Engineer: The target is the toxin RelE from an unclassified Candidatus Heimdallarchaeota archaeon, possibly just one domain of it: MVKNHEFEVFLLPIASKELERLPKKIQKQIKDFLKNLNQPLLVSSRKLKGADDTYRVRIGDYRVLYKIYFEENIVVIIKIAHRKHAYK

The starting binder is a nanobody, numbered sequentially along its chain: QVQLVESVGGLVQPGDSLRLSCAASGPTFDDYSFAWFRQVPGKEREFVSHISKDGGTTYADSVEGRFTISRDSAKRTVYLQMNTLAPEDTAAYYCAATQLYLLRPGSGRLYDSWGQGTLVTVSS

Here is the predicted structure of the unmutated complex.
């Protein structure tokens, strides 16, 4: 294997369903961003306060919440919500 | 839990094509993503291709352009079309499944259902 530090990236079931409901163009835009989280330290995003390595990013009118598990080299997509309906 | 059975592989010549199939039995085929992995004895298992439950595909660099993964919901079957086969493609091929939506598959650790494997030999 040429790359030993790439992260696997997957969506929780609820996030997958949230993504599925979006217009196809927006789904593609979000998926293209999320695929870059295989190298999550190279991606600019807002870290949420707390000890759990949880991040938020805005993609158009949507917010995406994800968590990085550094010891396991996994990124989990937790939630995808419209900015106007996202909980604060 | 889904049960997976690969088709019989084969012995082929360099440049030949071969199509593998993976029959998936169990509940809700459409809730699963599928992958093909391969392994040469004595080496670590290698990712070949993944197809998500929404039909998106991913390929290892070594097979992109030559191999095509597809799925058929009506037949509850996953396929691997292997074109332009070369001796380095010789391996045991495994079908795998997960209910997770994987955007960046890498290792097999996130797949919880596996076939028994089928041998593909490309003569040198």
């Amino acid at each position: 294997m040429v790359k030993n530090h790439e992260f696997e990236v997957f969506l929780l079931p609820i996030a997958s369903k949230e993504l599925e409901r979006l217009p196809k163009k927006i789904q593609k835009q979000i998926k293209d961003f999320l695929k870059n989280l295989n190298q999550p330290l190279l991606v600019s995003s807002r870290k949420l306060k707390g000890a759990d390595d949880t991040y938020r990013v805005r993609i158009g009118d949507y917010r995406v919440l994800y968590k990085i598990y550094f010891e396991e080299n996994i990124v989990v997509i937790i939630k995808i919500a419209h900015r106007k309906h996202a909980y604060k | 839990q889904v049960q997976l059975v690969e088709s019989v592989g084969g012995l082929v010549q360099p440049g030949d094509s071969l199509r593998l199939s993976c029959a998936a039995s169990g509940p809700t085929f459409d809730d699963y993503s599928f992958a093909w992995f391969r392994q040469v004895p004595g080496k670590e298992r290698e990712f070949v291709s993944h197809i998500s439950k929404d039909g998106g595909t991913t390929y290892a660099d070594s097979v992109e352009g030559r191999f095509t993964i597809s799925r058929d919901s009506a037949k509850r079957t996953v396929y691997l079309q292997m074109n332009t086969l070369a001796p380095e493609d010789t391996a045991a091929y495994y079908c795998a499944a997960t209910q997770l939506y994987l955007l960046r598959p890498g290792s097999g650790r996130l797949y919880d259902s596996w076939g028994q494997g089928t041998l593909v030999t490309v003569s040198s």

Where does it sit?

Analyst: Its CDR3 loop pairs with the target strand running from Glu8 to Leu11, beside a helix bearing Lys31 and Lys35. All structures and binding outcomes here are computed, not measured.

Engineer: Is a variant with serine in place of binder Asp54 and tyrosine in place of Arg104 predicted to bind more weakly or more strongly than the starting design?

Analyst: Far more weakly, most likely. Asp54, in CDR2, forms a salt bridge with target Lys31, which neutral serine cannot. Arg104, in CDR3, lies against target Glu8, Val9, Lys35 and Asn38. The variant has no reliable pose, so its contacts are unknown.

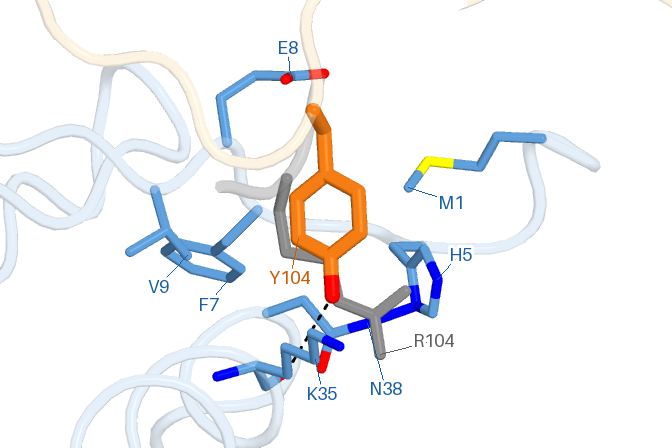
Tyrosine in place of Arg104 near target Val9, Lys35 and Asn38, with the old side chain gray, the new orange and target residues blue. Each close-up shows one of several predicted models, with close polar atoms joined by dashes; only those that persist from model to model count as bonds in the text.

Engineer: Does methionine in place of Tyr101, with histidine in place of Leu103, cost us any predicted binding?

Analyst: Yes, a large predicted loss. Both original CDR3 residues pair with the target strand through their backbones. Tyr101 also packs against target Leu11 and Ser16, and Leu103 against Val9, Leu11, Leu34 and Lys35. No convincing pose emerges; polar histidine may suit that greasy patch poorly.

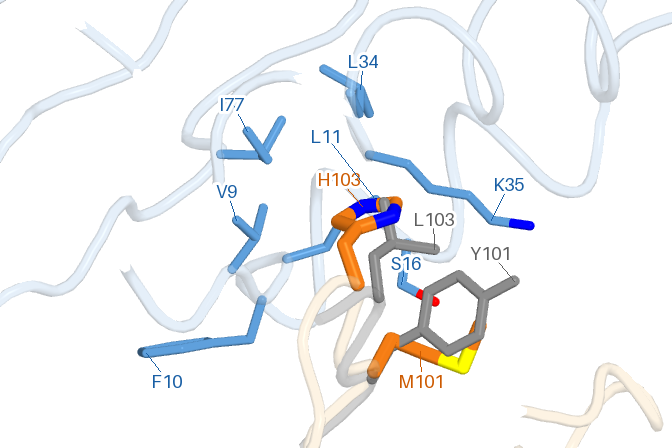
Histidine 103 and methionine 101, overlaid on the earlier pose, near target Val9, Leu11 and Leu34.

Engineer: Is modelled binding enhanced by leucine in place of Gly106 and lysine in place of Arg109, both in CDR3?

Analyst: No, it is predicted to diminish. Gly106 only grazes target Glu8, whereas Arg109 forms a salt bridge with it and hydrogen-bonds to the backbone of Glu72 and Asn73. The new pose is uncertain, but lysine's single amine may not replace arginine's branched tip.

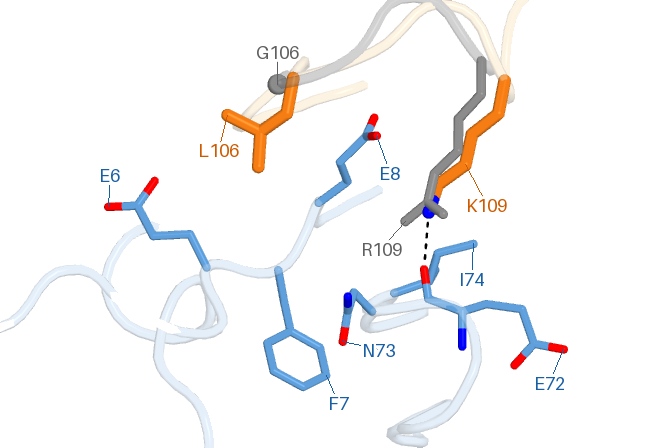
Lysine 109 and leucine 106 near target Glu8, Glu72 and Asn73.

Engineer: Which is predicted to bind more tightly, the starting design or a variant with methionine in place of Tyr101 and histidine in place of Arg109?

Analyst: The starting design, by a wide predicted margin. Methionine lacks tyrosine's ring and hydroxyl, while histidine is short and mostly neutral, a doubtful partner for target Glu8. Either could explain the unsettled pose.

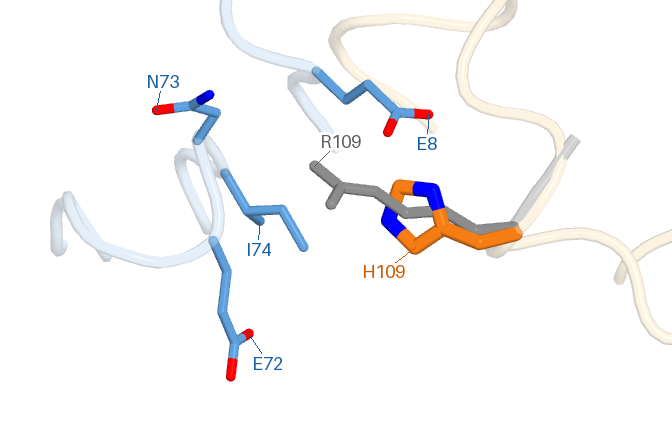
Histidine 109, overlaid on the earlier pose, near target Glu8 and Ile74.

Engineer: Would isoleucine in place of Tyr101 and threonine in place of Gly106 be expected to raise or lower binding?

Analyst: Lower it sharply, most likely, leaving no dependable pose. Isoleucine cannot reproduce Tyr101's hydrogen bond to target Lys31, and threonine may restrict a loop that glycine lets bend.

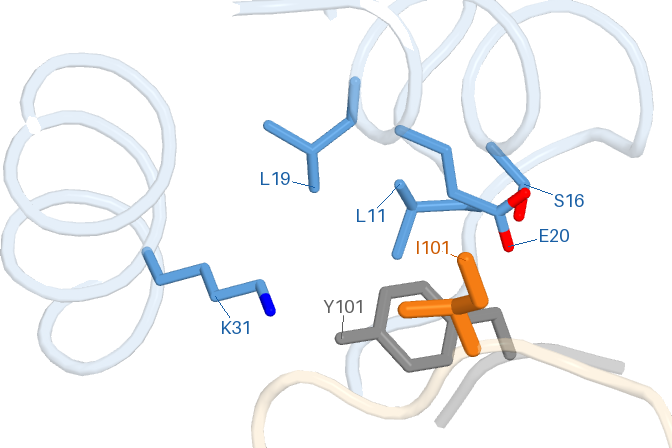
Isoleucine 101 near target Leu11, Ser16 and Lys31.

Engineer: Is predicted binding weaker or stronger with phenylalanine in place of Tyr101 and histidine in place of Ser107?

Analyst: Much weaker, probably, with the placement unresolved. Phenylalanine keeps the ring but drops the hydroxyl. Ser107, in CDR3, hydrogen-bonds to target Glu8, and histidine may be too bulky there.

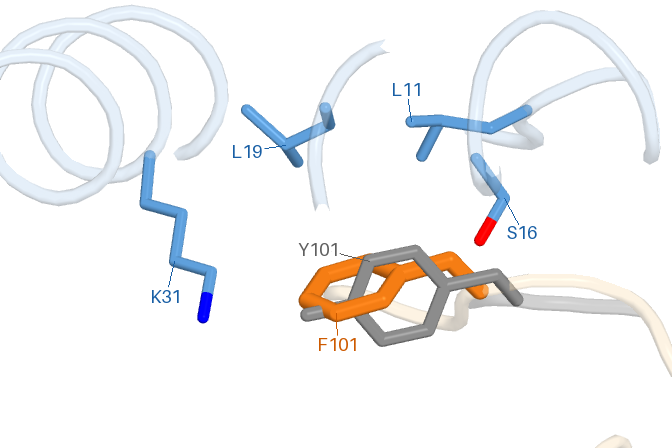
Phenylalanine 101 near target Leu11, Ser16 and Lys31.

Engineer: Is there a cost to phenylalanine in place of Tyr101, lysine in place of Leu102 and leucine in place of Arg104?

Analyst: Yes, a heavy one is predicted. Leu102 rests on target Phe10, so lysine could bring charge against a nonpolar ring. With several swaps and no trustworthy pose, this says little about leucine at 104.

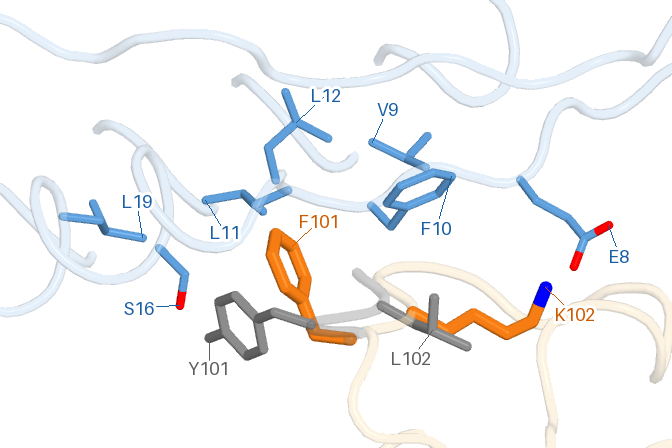
Phenylalanine 101 and lysine 102, overlaid on the earlier pose, near target Phe10 and Leu11.

Engineer: Does computed binding improve with aspartate in place of Arg104, isoleucine in place of Ser107 and valine in place of Leu110?

Analyst: No, predicted binding falls steeply, and the pose is unclear. All the original residues contact target Glu8. Aspartate could repel it, isoleucine has no hydroxyl to offer it, and valine shortens a CDR3 side chain that also reaches target Phe10.

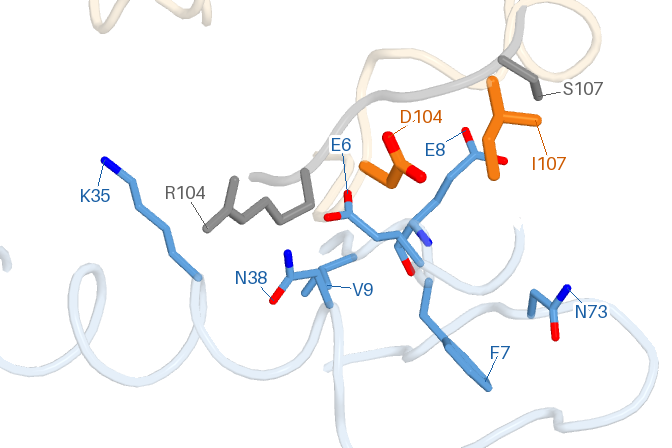
Aspartate 104 and isoleucine 107, overlaid on the earlier pose, near target Glu8 and Lys35.

Engineer: Compare threonine in place of Ser107, plus tyrosine in place of Leu110, with the starting design. Which is expected to hold tighter?

Analyst: The starting design, by far, in the predictions. Threonine keeps a hydroxyl, but both swaps add bulk near target Glu8. Crowding is plausible, though no firm pose confirms it.

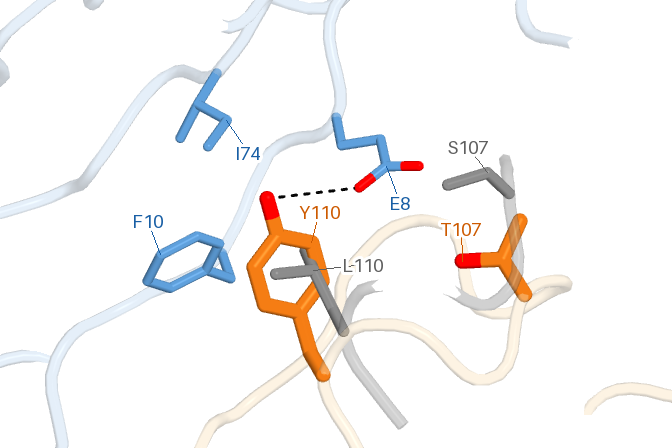
Tyrosine 110 and threonine 107 near target Glu8, Phe10 and Ile74.

Engineer: Are tyrosine in place of Leu102 and histidine in place of Arg109 predicted to raise or lower binding?

Analyst: Lower it greatly, most likely. The variant finds no clear placement. Histidine again removes the arginine that pairs with target Glu8, so we cannot separately judge tyrosine beside Phe10.

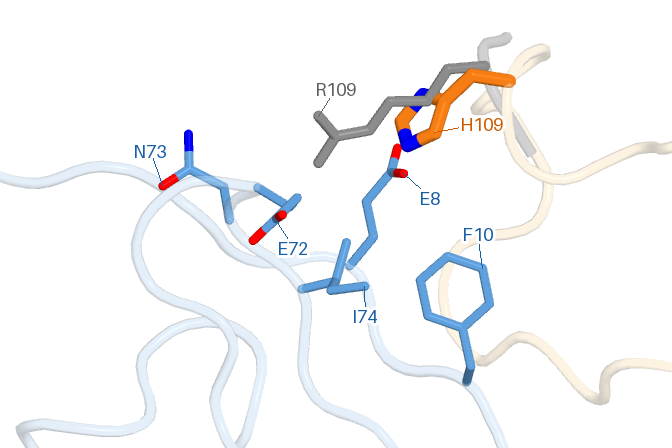
Histidine 109 near target Glu8, Glu72 and Asn73.

Engineer: Is a variant with leucine in place of Gln99 and asparagine in place of Arg104 expected to bind more weakly or more strongly?

Analyst: More strongly, most likely, making this the best design so far. Asn104 gives up arginine's packing against target Lys35 and Asn38 but hydrogen-bonds to the backbone of Phe7 and Val9. Removing positive charge near Lys35 may help. In CDR3, Leu99 brushes target Pro13 where glutamine had no steady contact, and binder Lys53 gains a hydrogen bond to target Ser16. Both swaps carry forward.

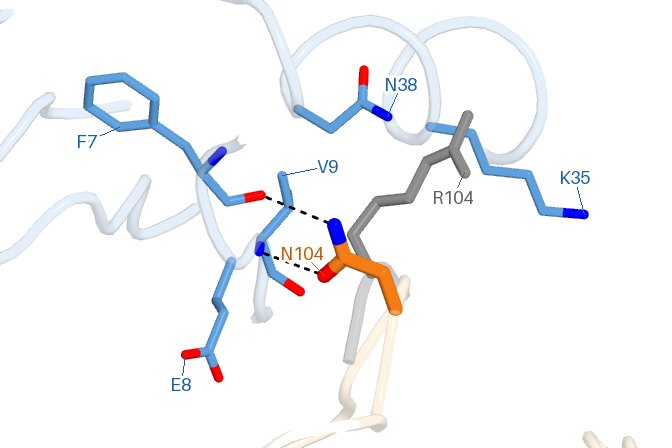
Asparagine 104 near target Phe7, Glu8 and Val9.

Engineer: Do tyrosine in place of Leu100 and lysine in place of Tyr101 cost anything?

Analyst: Yes, much of the predicted binding, along with any credible pose. Tyrosine enlarges a CDR3 side chain resting on target Phe10, and lysine may be repelled by target Lys31.

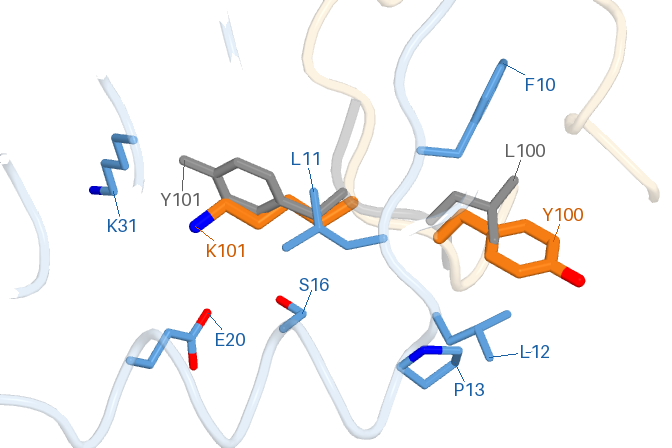
Lysine 101 and tyrosine 100 near target Phe10, Leu11 and Lys31.

Engineer: Is predicted binding enhanced by glutamate in place of binder Asp54 and histidine in place of Ser107?

Analyst: No, it is expected to drop sharply, with the pose in doubt. Glutamate retains the charge facing target Lys31, so its extra length or histidine's bulk beside target Glu8 may be responsible.

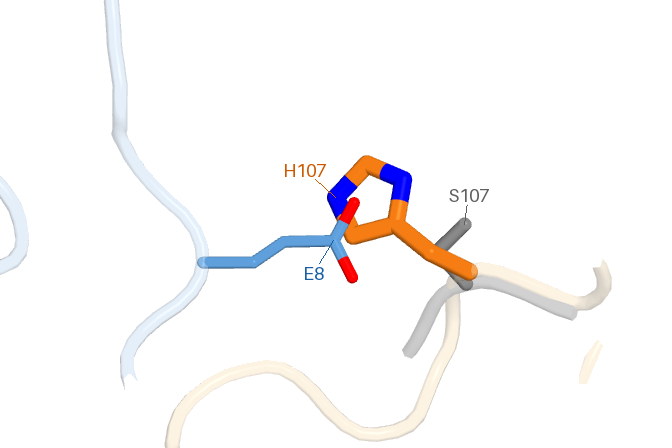
Histidine 107, overlaid on the earlier pose, near target Glu8.

Engineer: Which is expected to bind more tightly, the best design so far or one with phenylalanine in place of Leu102 and asparagine in place of Ser107?

Analyst: The best design so far, with a large predicted lead. A ring could stack on target Phe10 and an amide could bond to Glu8, yet no stable placement appears. Both may outgrow the available space.

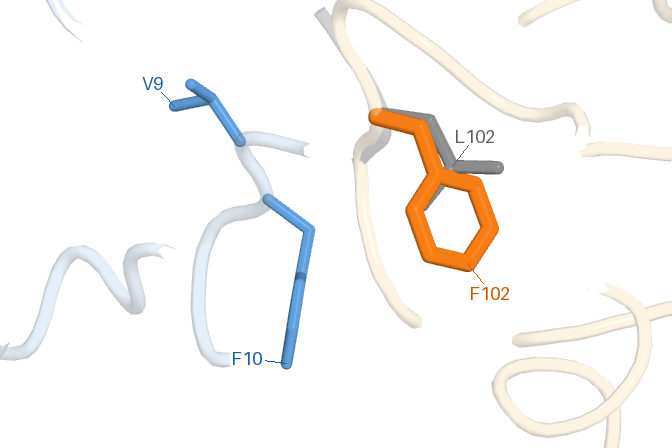
Phenylalanine 102 near target Val9 and Phe10.

Engineer: Would isoleucine in place of Leu100 and phenylalanine in place of Leu102 be expected to raise or lower binding?

Analyst: Lower it a great deal, most likely. Both leucines pack against target Phe10. The replacements remain hydrophobic but yield no reliable pose, suggesting that shape matters too.

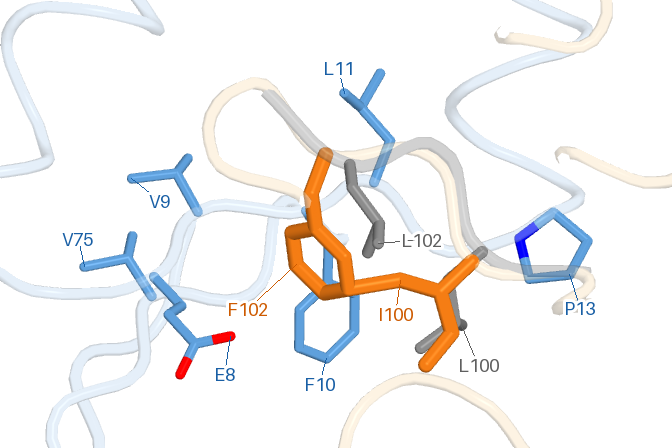
Isoleucine 100 and phenylalanine 102, overlaid on the earlier pose, near target Phe10.

Engineer: Is modelled binding weaker or stronger with isoleucine in place of binder Thr57 and isoleucine in place of Asn104?

Analyst: Stronger, probably, and this becomes the best design so far. Ile104 loses the hydrogen bond to target Phe7 but packs against Glu8, Val9, Lys35 and Asn38, pairing its backbone with Val9. Its branched shape may suit this strand-like stretch. Binder Gly106 and Ser107 gain backbone hydrogen bonds to target Glu8, while Arg109 loses its bond to Asn73 and packs against Glu72. Position 57, in CDR2, has no steady contact before or after, though an indirect contribution is possible.

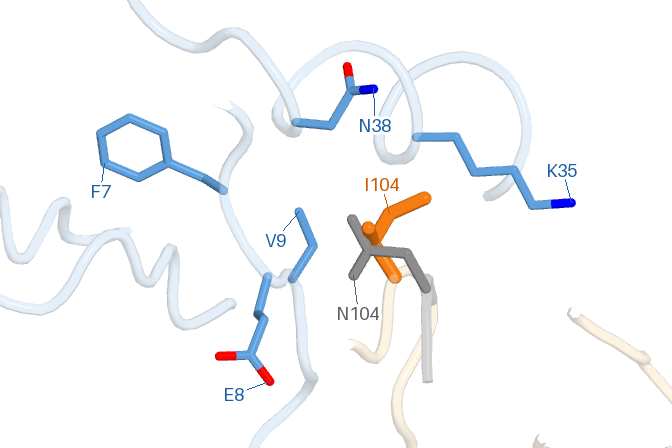
Isoleucine 104 near target Val9, Lys35 and Asn38.

Engineer: Do phenylalanine in place of Ile104, aspartate in place of Ser107 and proline in place of Leu110 cost us predicted binding?

Analyst: Yes, the predicted loss is large. Phe104 loses backbone pairing with target Val9. Asp107 replaces serine's hydrogen bonds to target Glu8 with a close, probably repulsive, like charge. Pro110 still touches target Phe10, and a new salt bridge from binder Asp31 to target Lys17 apparently cannot compensate.

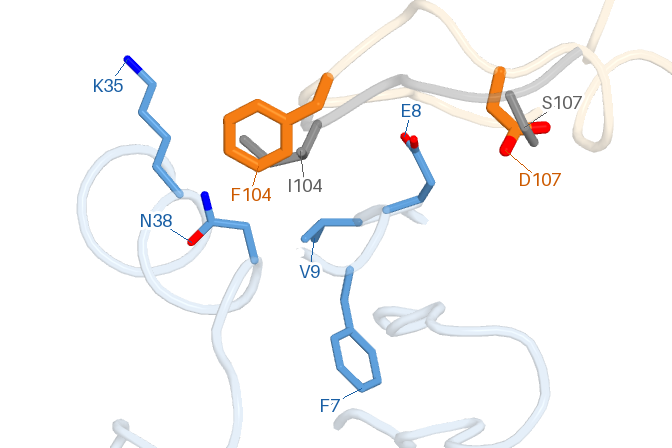
Phenylalanine 104 and aspartate 107 near target Glu8, Val9 and Lys35.

Engineer: Is computed binding enhanced by serine in place of binder Asp30, arginine in place of Lys53 and serine in place of Asp112?

Analyst: Yes, a gain is predicted, giving a new best design so far. Lys53, in CDR2, only skims target Glu20; arginine forms a salt bridge with it and hydrogen-bonds to Ser16. Tyr101 loses some packing against target Lys31. Positions 30, in CDR1, and 112, in CDR3, have no steady contacts either way, but they also shift the net charge, so arginine cannot take sole credit.

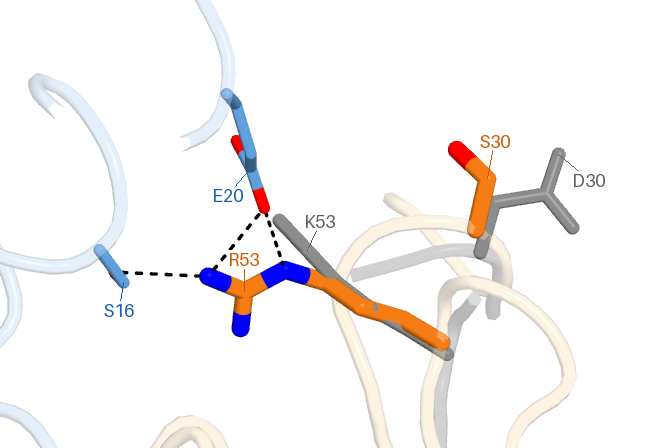
Arginine 53 and serine 30, shown with target Ser16 and Glu20.

Engineer: Which is predicted to bind more tightly, that design or one with alanine in place of Ser52, threonine in place of Gly56 and aspartate in place of Thr58, all in CDR2?

Analyst: The best design so far keeps the predicted lead. Thr56 newly grazes target Lys31, while the other positions remain out of steady contact. The effect looks indirect: despite some added packing by Tyr101 and Leu103, Ile104 loses its backbone pairing with target Val9, and Leu103 its contact with Lys35.

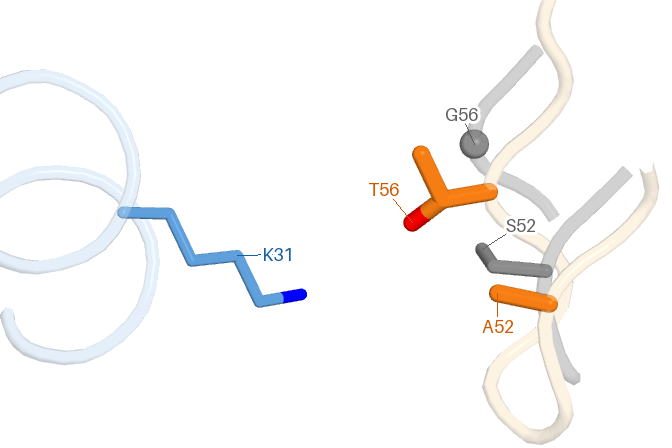
Threonine 56 and alanine 52, shown with target Lys31.

Engineer: Which design is best overall?

Analyst: The one carrying Ser30, Arg53, Ile57, Leu99, Ile104 and Ser112. Its modelled interface is confident, and its predicted binding is far better than at the start: QVQLVESVGGLVQPGDSLRLSCAASGPTFSDYSFAWFRQVPGKEREFVSHISRDGGITYADSVEGRFTISRDSAKRTVYLQMNTLAPEDTAAYYCAATLLYLLIPGSGRLYSSWGQGTLVTVSS

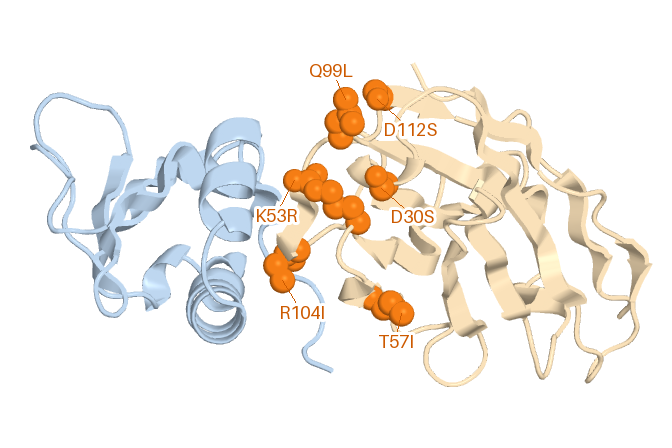
The final complex, target pale blue and binder pale orange, with side chains that differ from the start as orange spheres.

Engineer: What does this target want from a binder?

Analyst: The predictions favor CDR3 backbone pairing with target Val9 and Leu11. They favor leucines at 100, 102 and 110 around target Phe10, tyrosine at 101 reaching Lys31, and leucine at 103 with isoleucine at 104 between strand and helix. Small, polar Ser107 and positive Arg109 suit target Glu8, while in CDR2, Arg53 and Asp54 complement target Glu20 and Lys31.

They disfavor negative charge beside Glu8, bulkier residues at 102 or 107, replacing Tyr101 or Arg109, and disturbing the strand pairing. Since swaps always come in groups, each preference remains an inference.